The target is the opioid growth factor receptor (OGFr) conserved domain-containing protein from Rhodospirillales.

Target sequence: MVGIRRDDGRRAAGAQPVRGDKIVTALIDFLAGTGADHAGRRIDEIRSQSEGWLEARHDFIQWLFPLPEPSGANPFAPLLSAAEAGAIAASAALADSLLRSVDTMMRLYGIRRDGAAFSRGPGFPGPFDDWLGPIDHNHLRLTRILRCLALCGQPAAAAGLRQLLYDIAAAEALGAWGPALRYWRDAGARPVGWDEKTV

Starting minibinder sequence: DLDDMESELEVYNDIWERLSPYWKPKLDEDEDYDEEELREIFEEAFDRFMEEQGDELPDEIDEEELRRIFLAKFLRFYERWQRRRRRRR

Predicted structure:
Amino acid sequence: MVGIRRDDGRRAAGAQPVRGDKIVTALIDFLAGTGADHAGRRIDEIRSQSEGWLEARHDFIQWLFPLPEPSGANPFAPLLSAAEAGAIAASAALADSLLRSVDTMMRLYGIRRDGAAFSRGPGFPGPFDDWLGPIDHNHLRLTRILRCLALCGQPAAAAGLRQLLYDIAAAEALGAWGPALRYWRDAGARPVGWDEKTV
Amino acid sequence: DLDDMESELEVYNDIWERLSPYWKPKLDEDEDYDEEELREIFEEAFDRFMEEQGDELPDEIDEEELRRIFLAKFLRFYERWQRRRRRRR
Repeated sequence: MVGIRRDDGRRAAGAQPVRGDKIVTALIDFLAGTGADHAGRRIDEIRSQSEGWLEARHDFIQWLFPLPEPSGANPFAPLLSAAEAGAIAASAALADSLLRSVDTMMRLYGIRRDGAAFSRGPGFPGPFDDWLGPIDHNHLRLTRILRCLALCGQPAAAAGLRQLLYDIAAAEALGAWGPALRYWRDAGARPVGWDEKTV
Repeated sequence: DLDDMESELEVYNDIWERLSPYWKPKLDEDEDYDEEELREIFEEAFDRFMEEQGDELPDEIDEEELRRIFLAKFLRFYERWQRRRRRRR
């Protein structure tokens, strides 16, 4: 392992990347289940946590669903590069990892996934139902999930989840989801320059 | 932009906390309210809040959108509050 040049705890960026189409980063190792996040947690450890644990903590979701934009809420959040998004999209193992993380979060909300189709599950809306209201921190998490899926090769799953959220919004007699509906609509917008190799 | 979304949600939460003293005292623990009564309680409180504090809100806040969001939030609060009251019996 080459010396550490970032606060990712593993290897220096750019020192010894695997040549060619292989991307070796702390984020990719974490998603593959072989590395840890900034707090030393592996992805399987996070996925096994209770609904209460997942609801109460705010520093793991950025590793499960990385985005290219910085996080004001978590300064240790990894920044997703275009190359990393491409690597996730091209790898069946990493795509499966991403979808298993979706299933972990859907357990919190009592939502069922079958492929790209999402529906209410038997436990809907989960043990913490404030996300059905108009202003909730889980709306930010849902935006992150939608955006990461869209950027990382799962646009059908993103569309399916977004459609379920809109169907729920329409069905709830009291459910005006304030700003969230706008952000969910626009979650898939690609960063400037991402249609080119930018690594 | 998630940072923009987070900032926007924080603004709404701050406003909600400032609105809450206008409607909380109107709910009697010994009364049950139907939806029409709840809407009247909320609308009176919201109108007074806007009269007294509306000029202190950010300019980009749309009053009618704020009213819809907070009515929904109020009605969900009452549903949970009613369930909690029934359990205490």

All structures and binding outcomes here are computed predictions, and none has been checked by experiment.

The first candidate makes the changes D4M, A72V, K73L and R76V. In the starting design, Arg76 forms a salt bridge and a backbone hydrogen bond with the target's Asp129, Lys73 rests on target Pro134, and Asp4 and Ala72 only graze the surface. The candidate ranks far lower. Val72 gains contact with the target's Leu174 and Ala176, but Val76 holds on to nothing. Removing a positive charge beside an acidic patch may contribute, though the four effects cannot be separated.

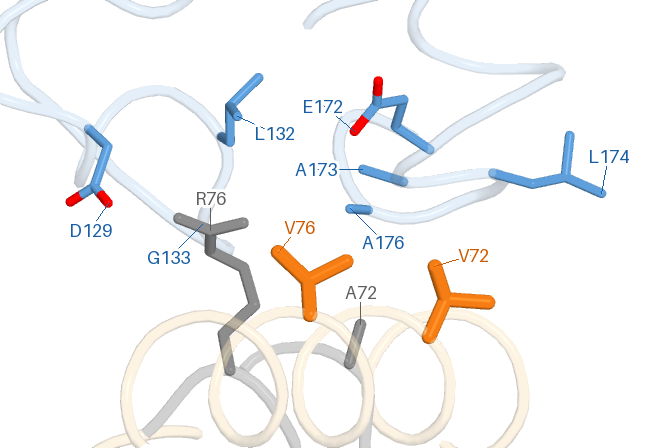
R76V and A72V near target Asp129, Leu174 and Ala176, with old side chains gray, new ones orange and target residues blue. Throughout, dashed lines are the polar contacts of just the one model drawn; the description keeps to bonds found in a majority of the models.

Again from the starting design come M5Q, L9Y, I69T and R76F. Met5 lies among the target's His139, Leu140, Thr143, Ala180 and Tyr183; Leu9 and Ile69 both touch target Ile135; and Arg76 pairs with target Asp129. Predicted affinity rises, and this becomes the working design. Gln5 hydrogen-bonds to the target's Thr143 and Tyr9 to its His139, Thr69 keeps the Ile135 contact, and Phe76 covers the target stretch from Asp130 to Pro134. Adding hydrogen bonds within a packed surface plausibly helps, but this comparison credits no single change.

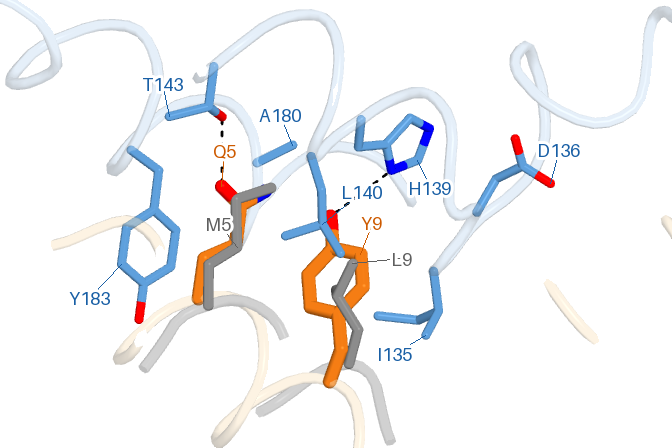
M5Q and L9Y beside the target's Ile135, His139, Leu140 and Thr143.

T69V alone replaces a threonine on the binder's third helix that touches target Ile135. The result is predicted to bind more tightly and is carried forward as the working design. Val69 now sits against the target's Trp177, which the binder's Tyr9 and Tyr12 also contact. Valine has nearly the shape of threonine, with a methyl in place of the hydroxyl, so it probably suits this cluster of rings and nonpolar groups better.

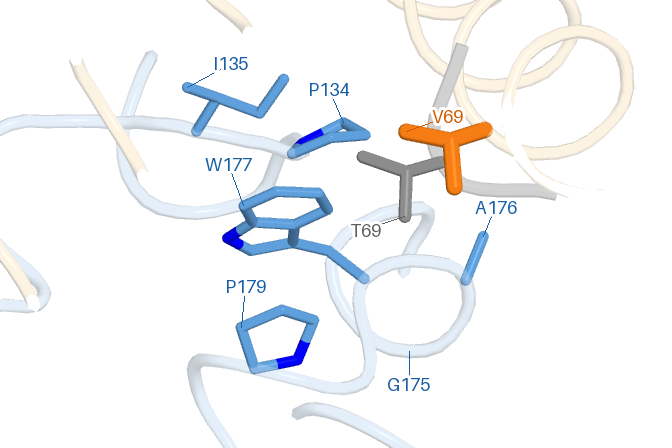
T69V with the target's Ile135, Trp177 and Pro179.

The next candidate combines E8Y, F70I, K73Y and R80N. Glu8 makes a salt bridge with target Arg182 and a hydrogen bond with target Tyr183, while Phe70, Lys73 and Arg80 engage the target's Ile135, Pro134 and Asp129, respectively. It ranks lower than the working design. Tyr8 retains only a contact with target Pro179, Ile70 and Asn80 largely disengage, and Tyr73 lacks the lysine's hydrogen bond to the Pro134 backbone. The added rings apparently do not repay the lost polar interactions.

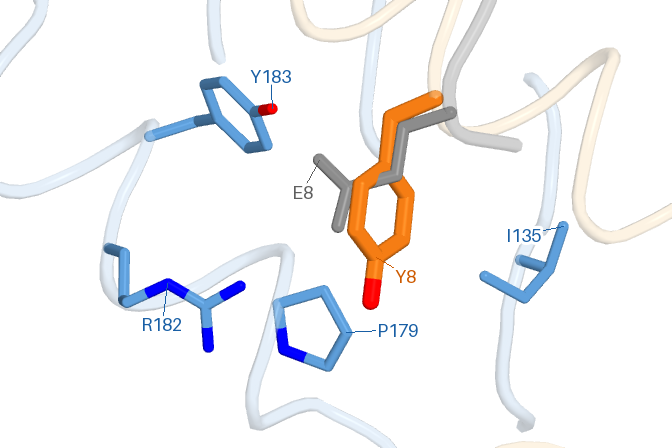
E8Y near the target's Pro179, Arg182 and Tyr183.

Q5I, E6H, Y9L and R80N act mostly on the binder's first helix. There Gln5 hydrogen-bonds to target Thr143, Glu6 leans on target Leu140, and Tyr9 hydrogen-bonds to target His139 and Trp177; on the third helix, Arg80 pairs with target Asp129. Predicted affinity falls sharply. The binder can no longer be placed reliably, so its new contacts are unknown. Removing several polar anchors at once is a reasonable suspect.

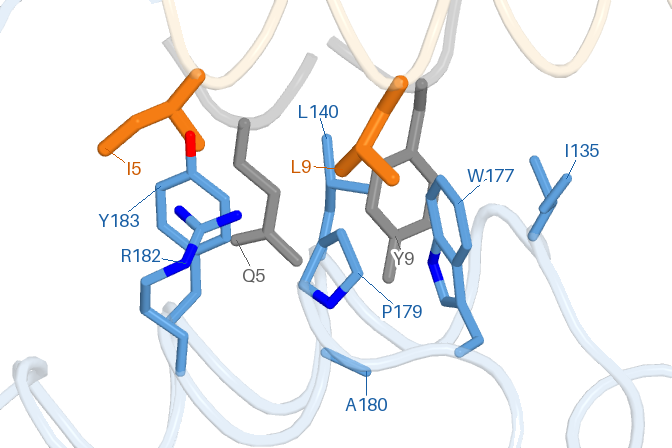
Y9L and Q5I, laid onto the working design's pose, near target Leu140, Trp177 and Tyr183.

Another set is D4I, E8D, F70M and K73F. Asp4 and Glu8 both meet the target's Tyr183, with Glu8 also reaching its Arg182, while Phe70 touches its Ile135 and Lys73 bonds to its Pro134 backbone. This candidate ranks far lower. No trustworthy arrangement of the complex emerges, which leaves no contacts to explain the drop or to assign it to one change.

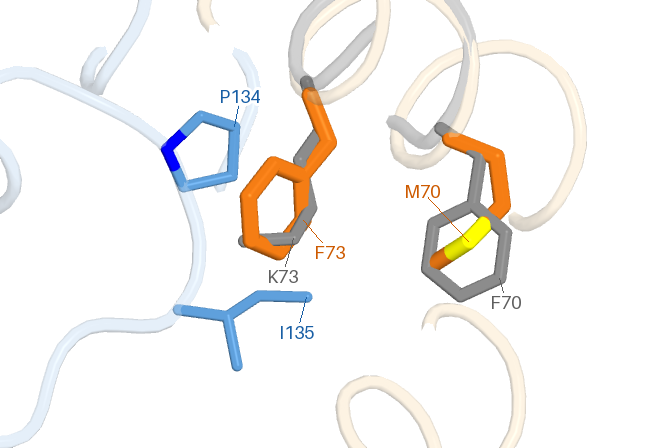
K73F and F70M, laid onto the working design's pose, beside target Pro134 and Ile135.

F76R restores the starting residue where phenylalanine lies against the target's Asp130, Leu132, Gly133 and Ala173. Predicted affinity is essentially unchanged, and the working design keeps Phe76. Arg76 forms salt bridges with target Asp129 and Asp130 and a hydrogen bond to the Asp129 backbone. This patch seems to accept either aromatic packing or a complementary charge, which also suggests that R76F was not the main source of the earlier gain.

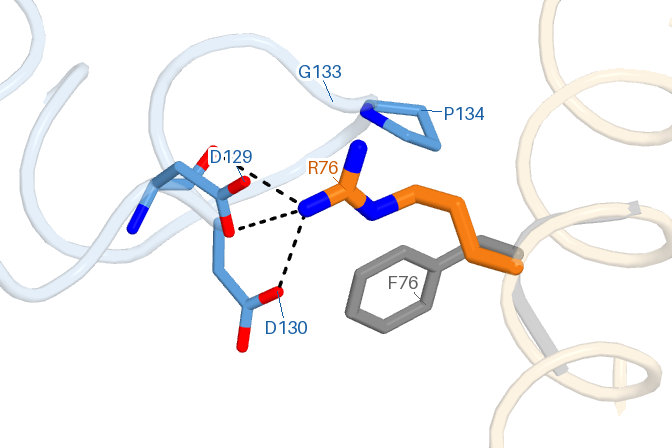
F76R by target Asp129 and Asp130, with the old binder laid onto the new pose.

Y9L also returns a starting residue. Tyr9 is surrounded by the target's Ile135, Asp136, His139, Leu140 and Trp177, and hydrogen-bonds to the histidine and the tryptophan. With leucine, the design is predicted to bind far more weakly. Leu9 still touches Ile135, Asp136 and Leu140, but both hydrogen bonds vanish, and the binder's Tyr12 and Val69 lose Trp177 as well. The tyrosine thus appears to help hold the target's tryptophan where other binder residues can reach it.

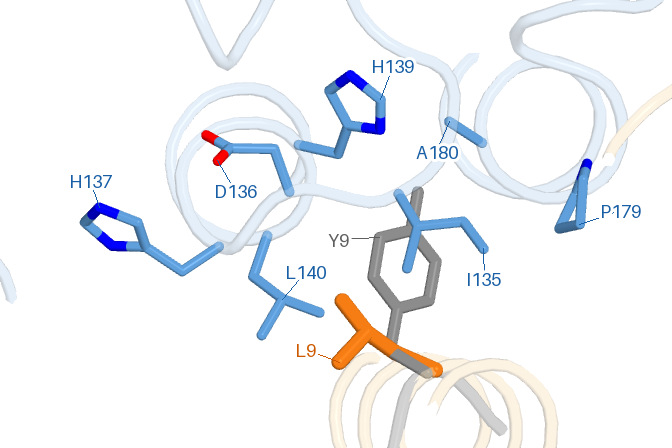
Y9L among the target's Ile135, Asp136, His139 and Leu140.

Y9R puts a long, charged hydrogen-bond donor in place of the same tyrosine and its links to target His139 and Trp177. It ranks far below the working design. Arg9 bonds to the backbone of target Ile135 and lies along Asp136 and His137, while the cluster around Trp177 again comes apart. Length and polarity seem insufficient here; the site probably needs a flat ring that presents its hydroxyl in a particular place.

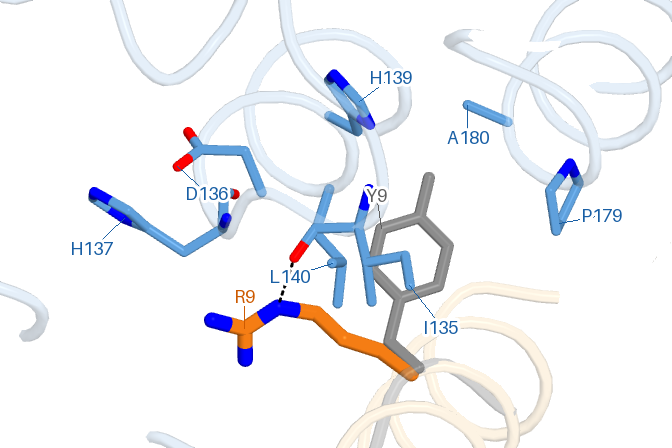
Y9R beside the target's Ile135, Asp136, His137 and His139.

D1K, L2Q, Q5N and Y12I arrive together. Asp1 is hardly involved, but Leu2 nestles among the target's Leu67, Leu140, Thr143 and Arg144, Gln5 bonds to that same Thr143, and Tyr12 touches target Ile135 and Trp177. There is a large fall in predicted affinity. Gln2 finds a hydrogen bond to the Leu140 backbone but packs less widely, Asn5 keeps only target Tyr183, and Ile12 keeps only Ile135. A polar group in a mostly nonpolar niche and the shorter reach at positions 5 and 12 could each be costly.

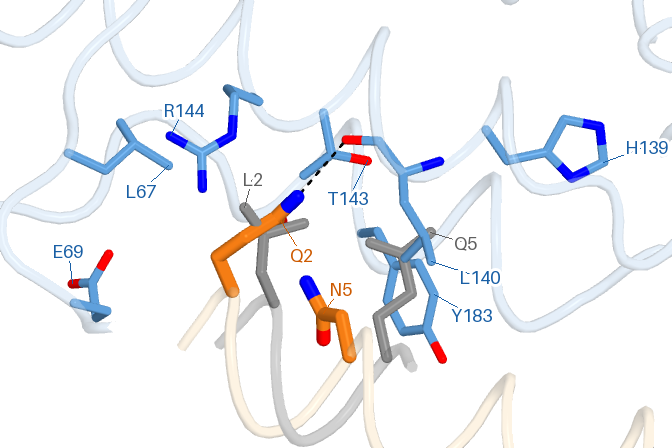
L2Q and Q5N near the target's Leu67, Leu140, Thr143 and Tyr183.

D1K recurs with L2N, E8D and K73R. These affect Leu2 in its niche by target Leu67 and Leu140, Glu8 in its salt bridge with target Arg182, and Lys73 at the backbone of target Pro134. The candidate is predicted to bind much more weakly. Asn2 touches only Leu67, Asp8 bonds to target Tyr183 but misses Arg182, and Arg73 meets Pro134 without the hydrogen bond. Keeping the charge at positions 8 and 73 does not preserve their contacts here, and the underfilled niche probably adds to the loss.

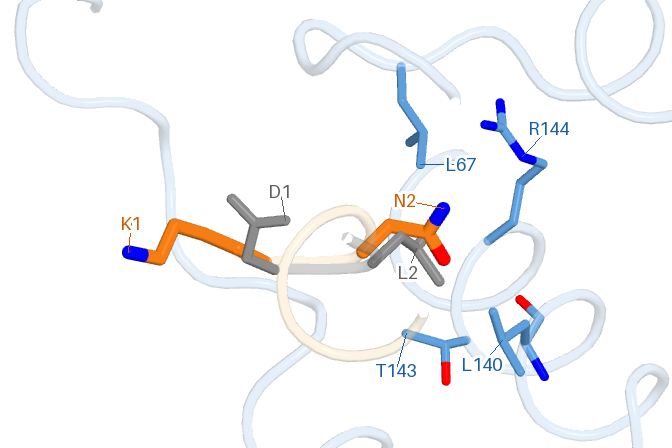
L2N and D1K with the target's Leu67, Leu140, Thr143 and Arg144.

E6D shortens an acidic side chain that rests on the target's Leu140. The two designs rank about level, so Glu6 stays. Asp6 still touches Leu140, although the binder's Leu2 slips out of contact with it. Since Glu6 makes no salt bridge or hydrogen bond with the target, its exact length probably matters little.

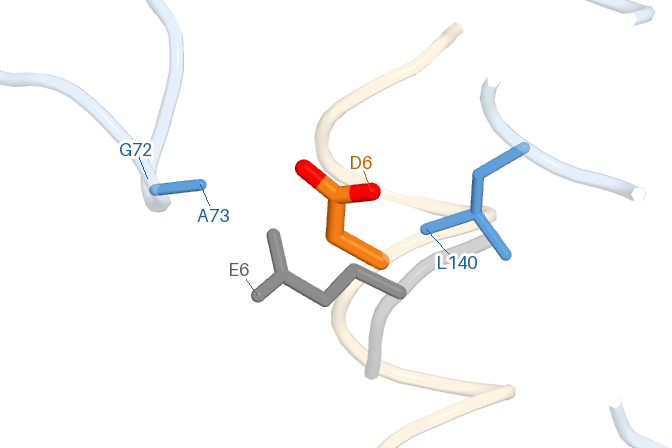
E6D near the target's Gly72, Ala73 and Leu140.

In the candidate with L2R, D3W, R68Y and R80Y, two of the replaced residues, Asp3 and Arg68, merely brush the target. Leu2 fills the niche beside target Arg144, and Arg80 pairs with target Asp129. Predicted affinity falls steeply. Arg2 ends up outside the niche and close to the like charge of target Arg182, and Tyr80 has no lasting partner. Trp3 makes a backbone hydrogen bond with target Tyr183 and Tyr68 touches target Gly175, but these seem poor compensation for a lost hydrophobic anchor and salt bridge.

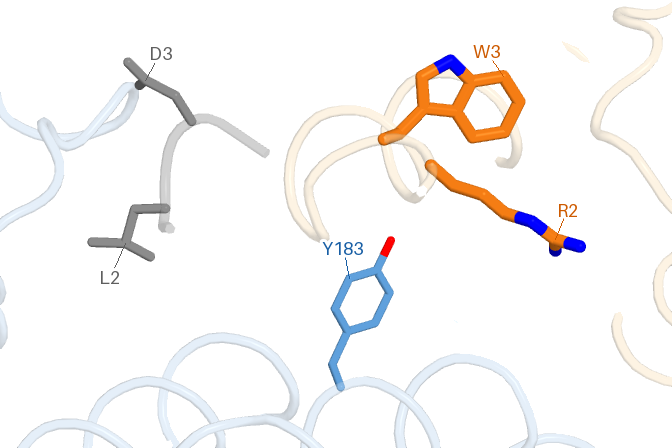
L2R and D3W by target Tyr183, with the old binder laid onto the new pose.

K73F on its own replaces the lysine that lies against target Pro134 and hydrogen-bonds to its backbone. The design ranks far lower. Phe73 touches both Pro134 and the neighboring Ile135, but its ring cannot make the hydrogen bond, and the binder's Tyr12 and Val69 let go of target Trp177. This target loop seems to value a polar partner for its backbone over extra hydrophobic bulk. The same loss may have contributed to the earlier combinations that replaced Lys73.

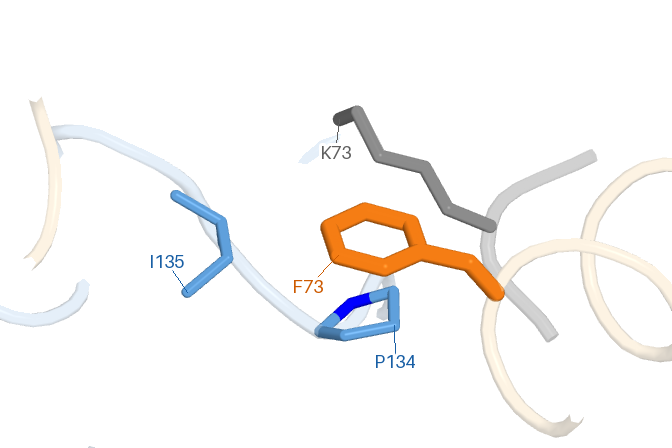
K73F against the target's Pro134 and Ile135.

Y12K exchanges a ring that contacts the target's Ile135 and Trp177 for a flexible, charged chain. Much weaker binding is predicted. Lys12 reaches only Ile135, Val69 shifts from Trp177 to target Pro179, and Tyr9 loses target Leu140. Tyr12 likely forms one wall of the cluster around the tryptophan, a role that lysine fills poorly.

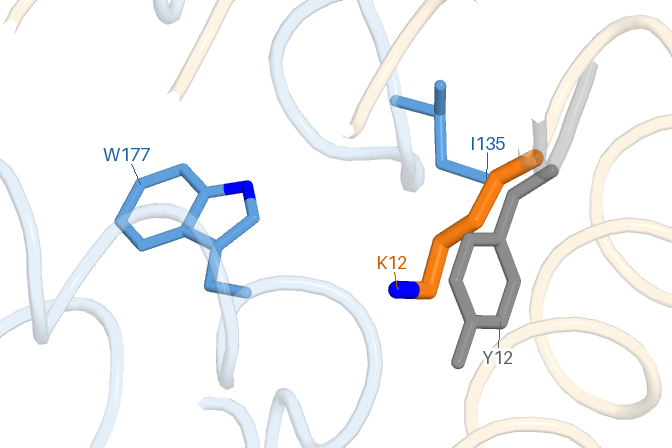
Y12K with the target's Ile135 and Trp177.

D4K, E8W, F76E and R80D alter the charge on both contact helices. Asp4 touches target Tyr183, Glu8 pairs with target Arg182, and Phe76 and Arg80 face the target's Asp130 and Asp129. This combination ranks much lower. Glu76 brings a negative charge close to Asp130, Asp80 makes no stable contact, and Trp8 keeps only target Pro179, while Lys4 stays on Tyr183. Repulsion from the acidic patch, together with the broken salt bridges, is the likely cause.

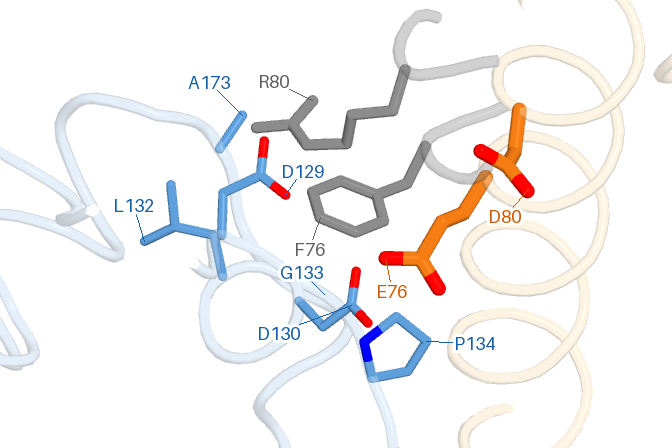
F76E and R80D near the target's Asp129, Asp130 and Leu132.

A further candidate joins Y9L to D3T, F70L and R80Q. Tyr9 bonds to the target's His139 and Trp177, Asp3 skims its Pro70 and Gly72, Phe70 touches its Ile135, and Arg80 pairs with its Asp129. Predicted affinity falls, and the working design stands. Leu9 again lacks the tyrosine's hydrogen bonds, and the packing around Trp177 is lost. Gln80 hydrogen-bonds to target Asp129 and Asp130, but the contacts do not clearly explain why the drop is smaller than with Y9L alone.

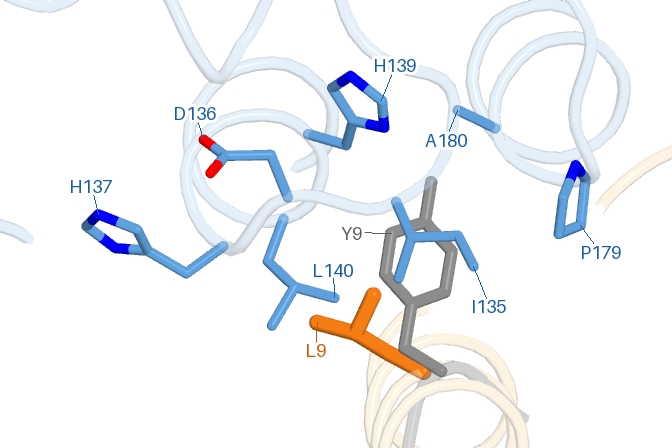
Y9L in this combination, near the target's Ile135, His139 and Leu140.

The best design overall is the third candidate, which carries M5Q, L9Y, I69V and R76F relative to the start. It ranks far higher than the starting design, and its interface is predicted with confidence.

Final sequence: DLDDQESEYEVYNDIWERLSPYWKPKLDEDEDYDEEELREIFEEAFDRFMEEQGDELPDEIDEEELRRVFLAKFLFFYERWQRRRRRRR

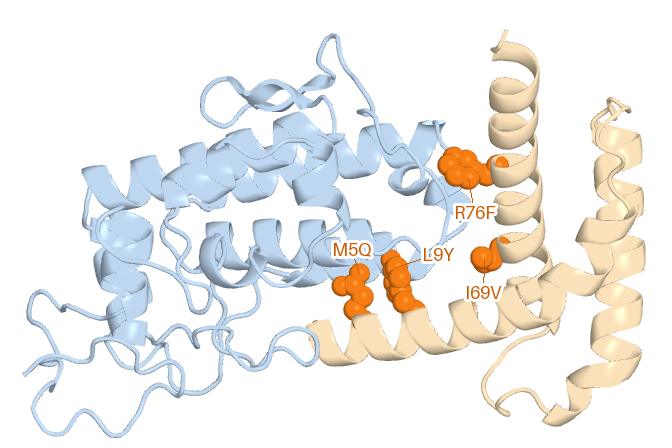
The final complex, with the target pale blue, the binder pale orange and side chains that differ from the start as orange spheres.

The predictions favor a binder that gathers rings and nonpolar side chains around the target's Ile135 and Trp177. That means tyrosine at position 9, hydrogen-bonded to target His139 and Trp177, supported by tyrosine at 12 and valine at 69, with lysine at 73 bonding to the backbone of target Pro134. Each of these preferences is backed by a single change. With less certainty, because the evidence comes from combinations, they favor leucine at 2 in the niche by target Leu67 and Leu140, glutamine at 5 for target Thr143, glutamate at 8 for target Arg182 and Tyr183, and arginine at 80 for target Asp129. There is some freedom at 76, which takes phenylalanine or arginine, and at 6, which takes either acidic residue.

The predictions argue most directly against leucine or arginine at 9, lysine at 12 and phenylalanine at 73. They also suggest avoiding polar or charged residues at 2 and acidic residues opposite the target's Asp129 and Asp130. Added hydrophobic bulk is not favored where it costs a hydrogen bond or salt bridge, and every candidate in which the binder's Val69 loses the target's Trp177 ranks lower.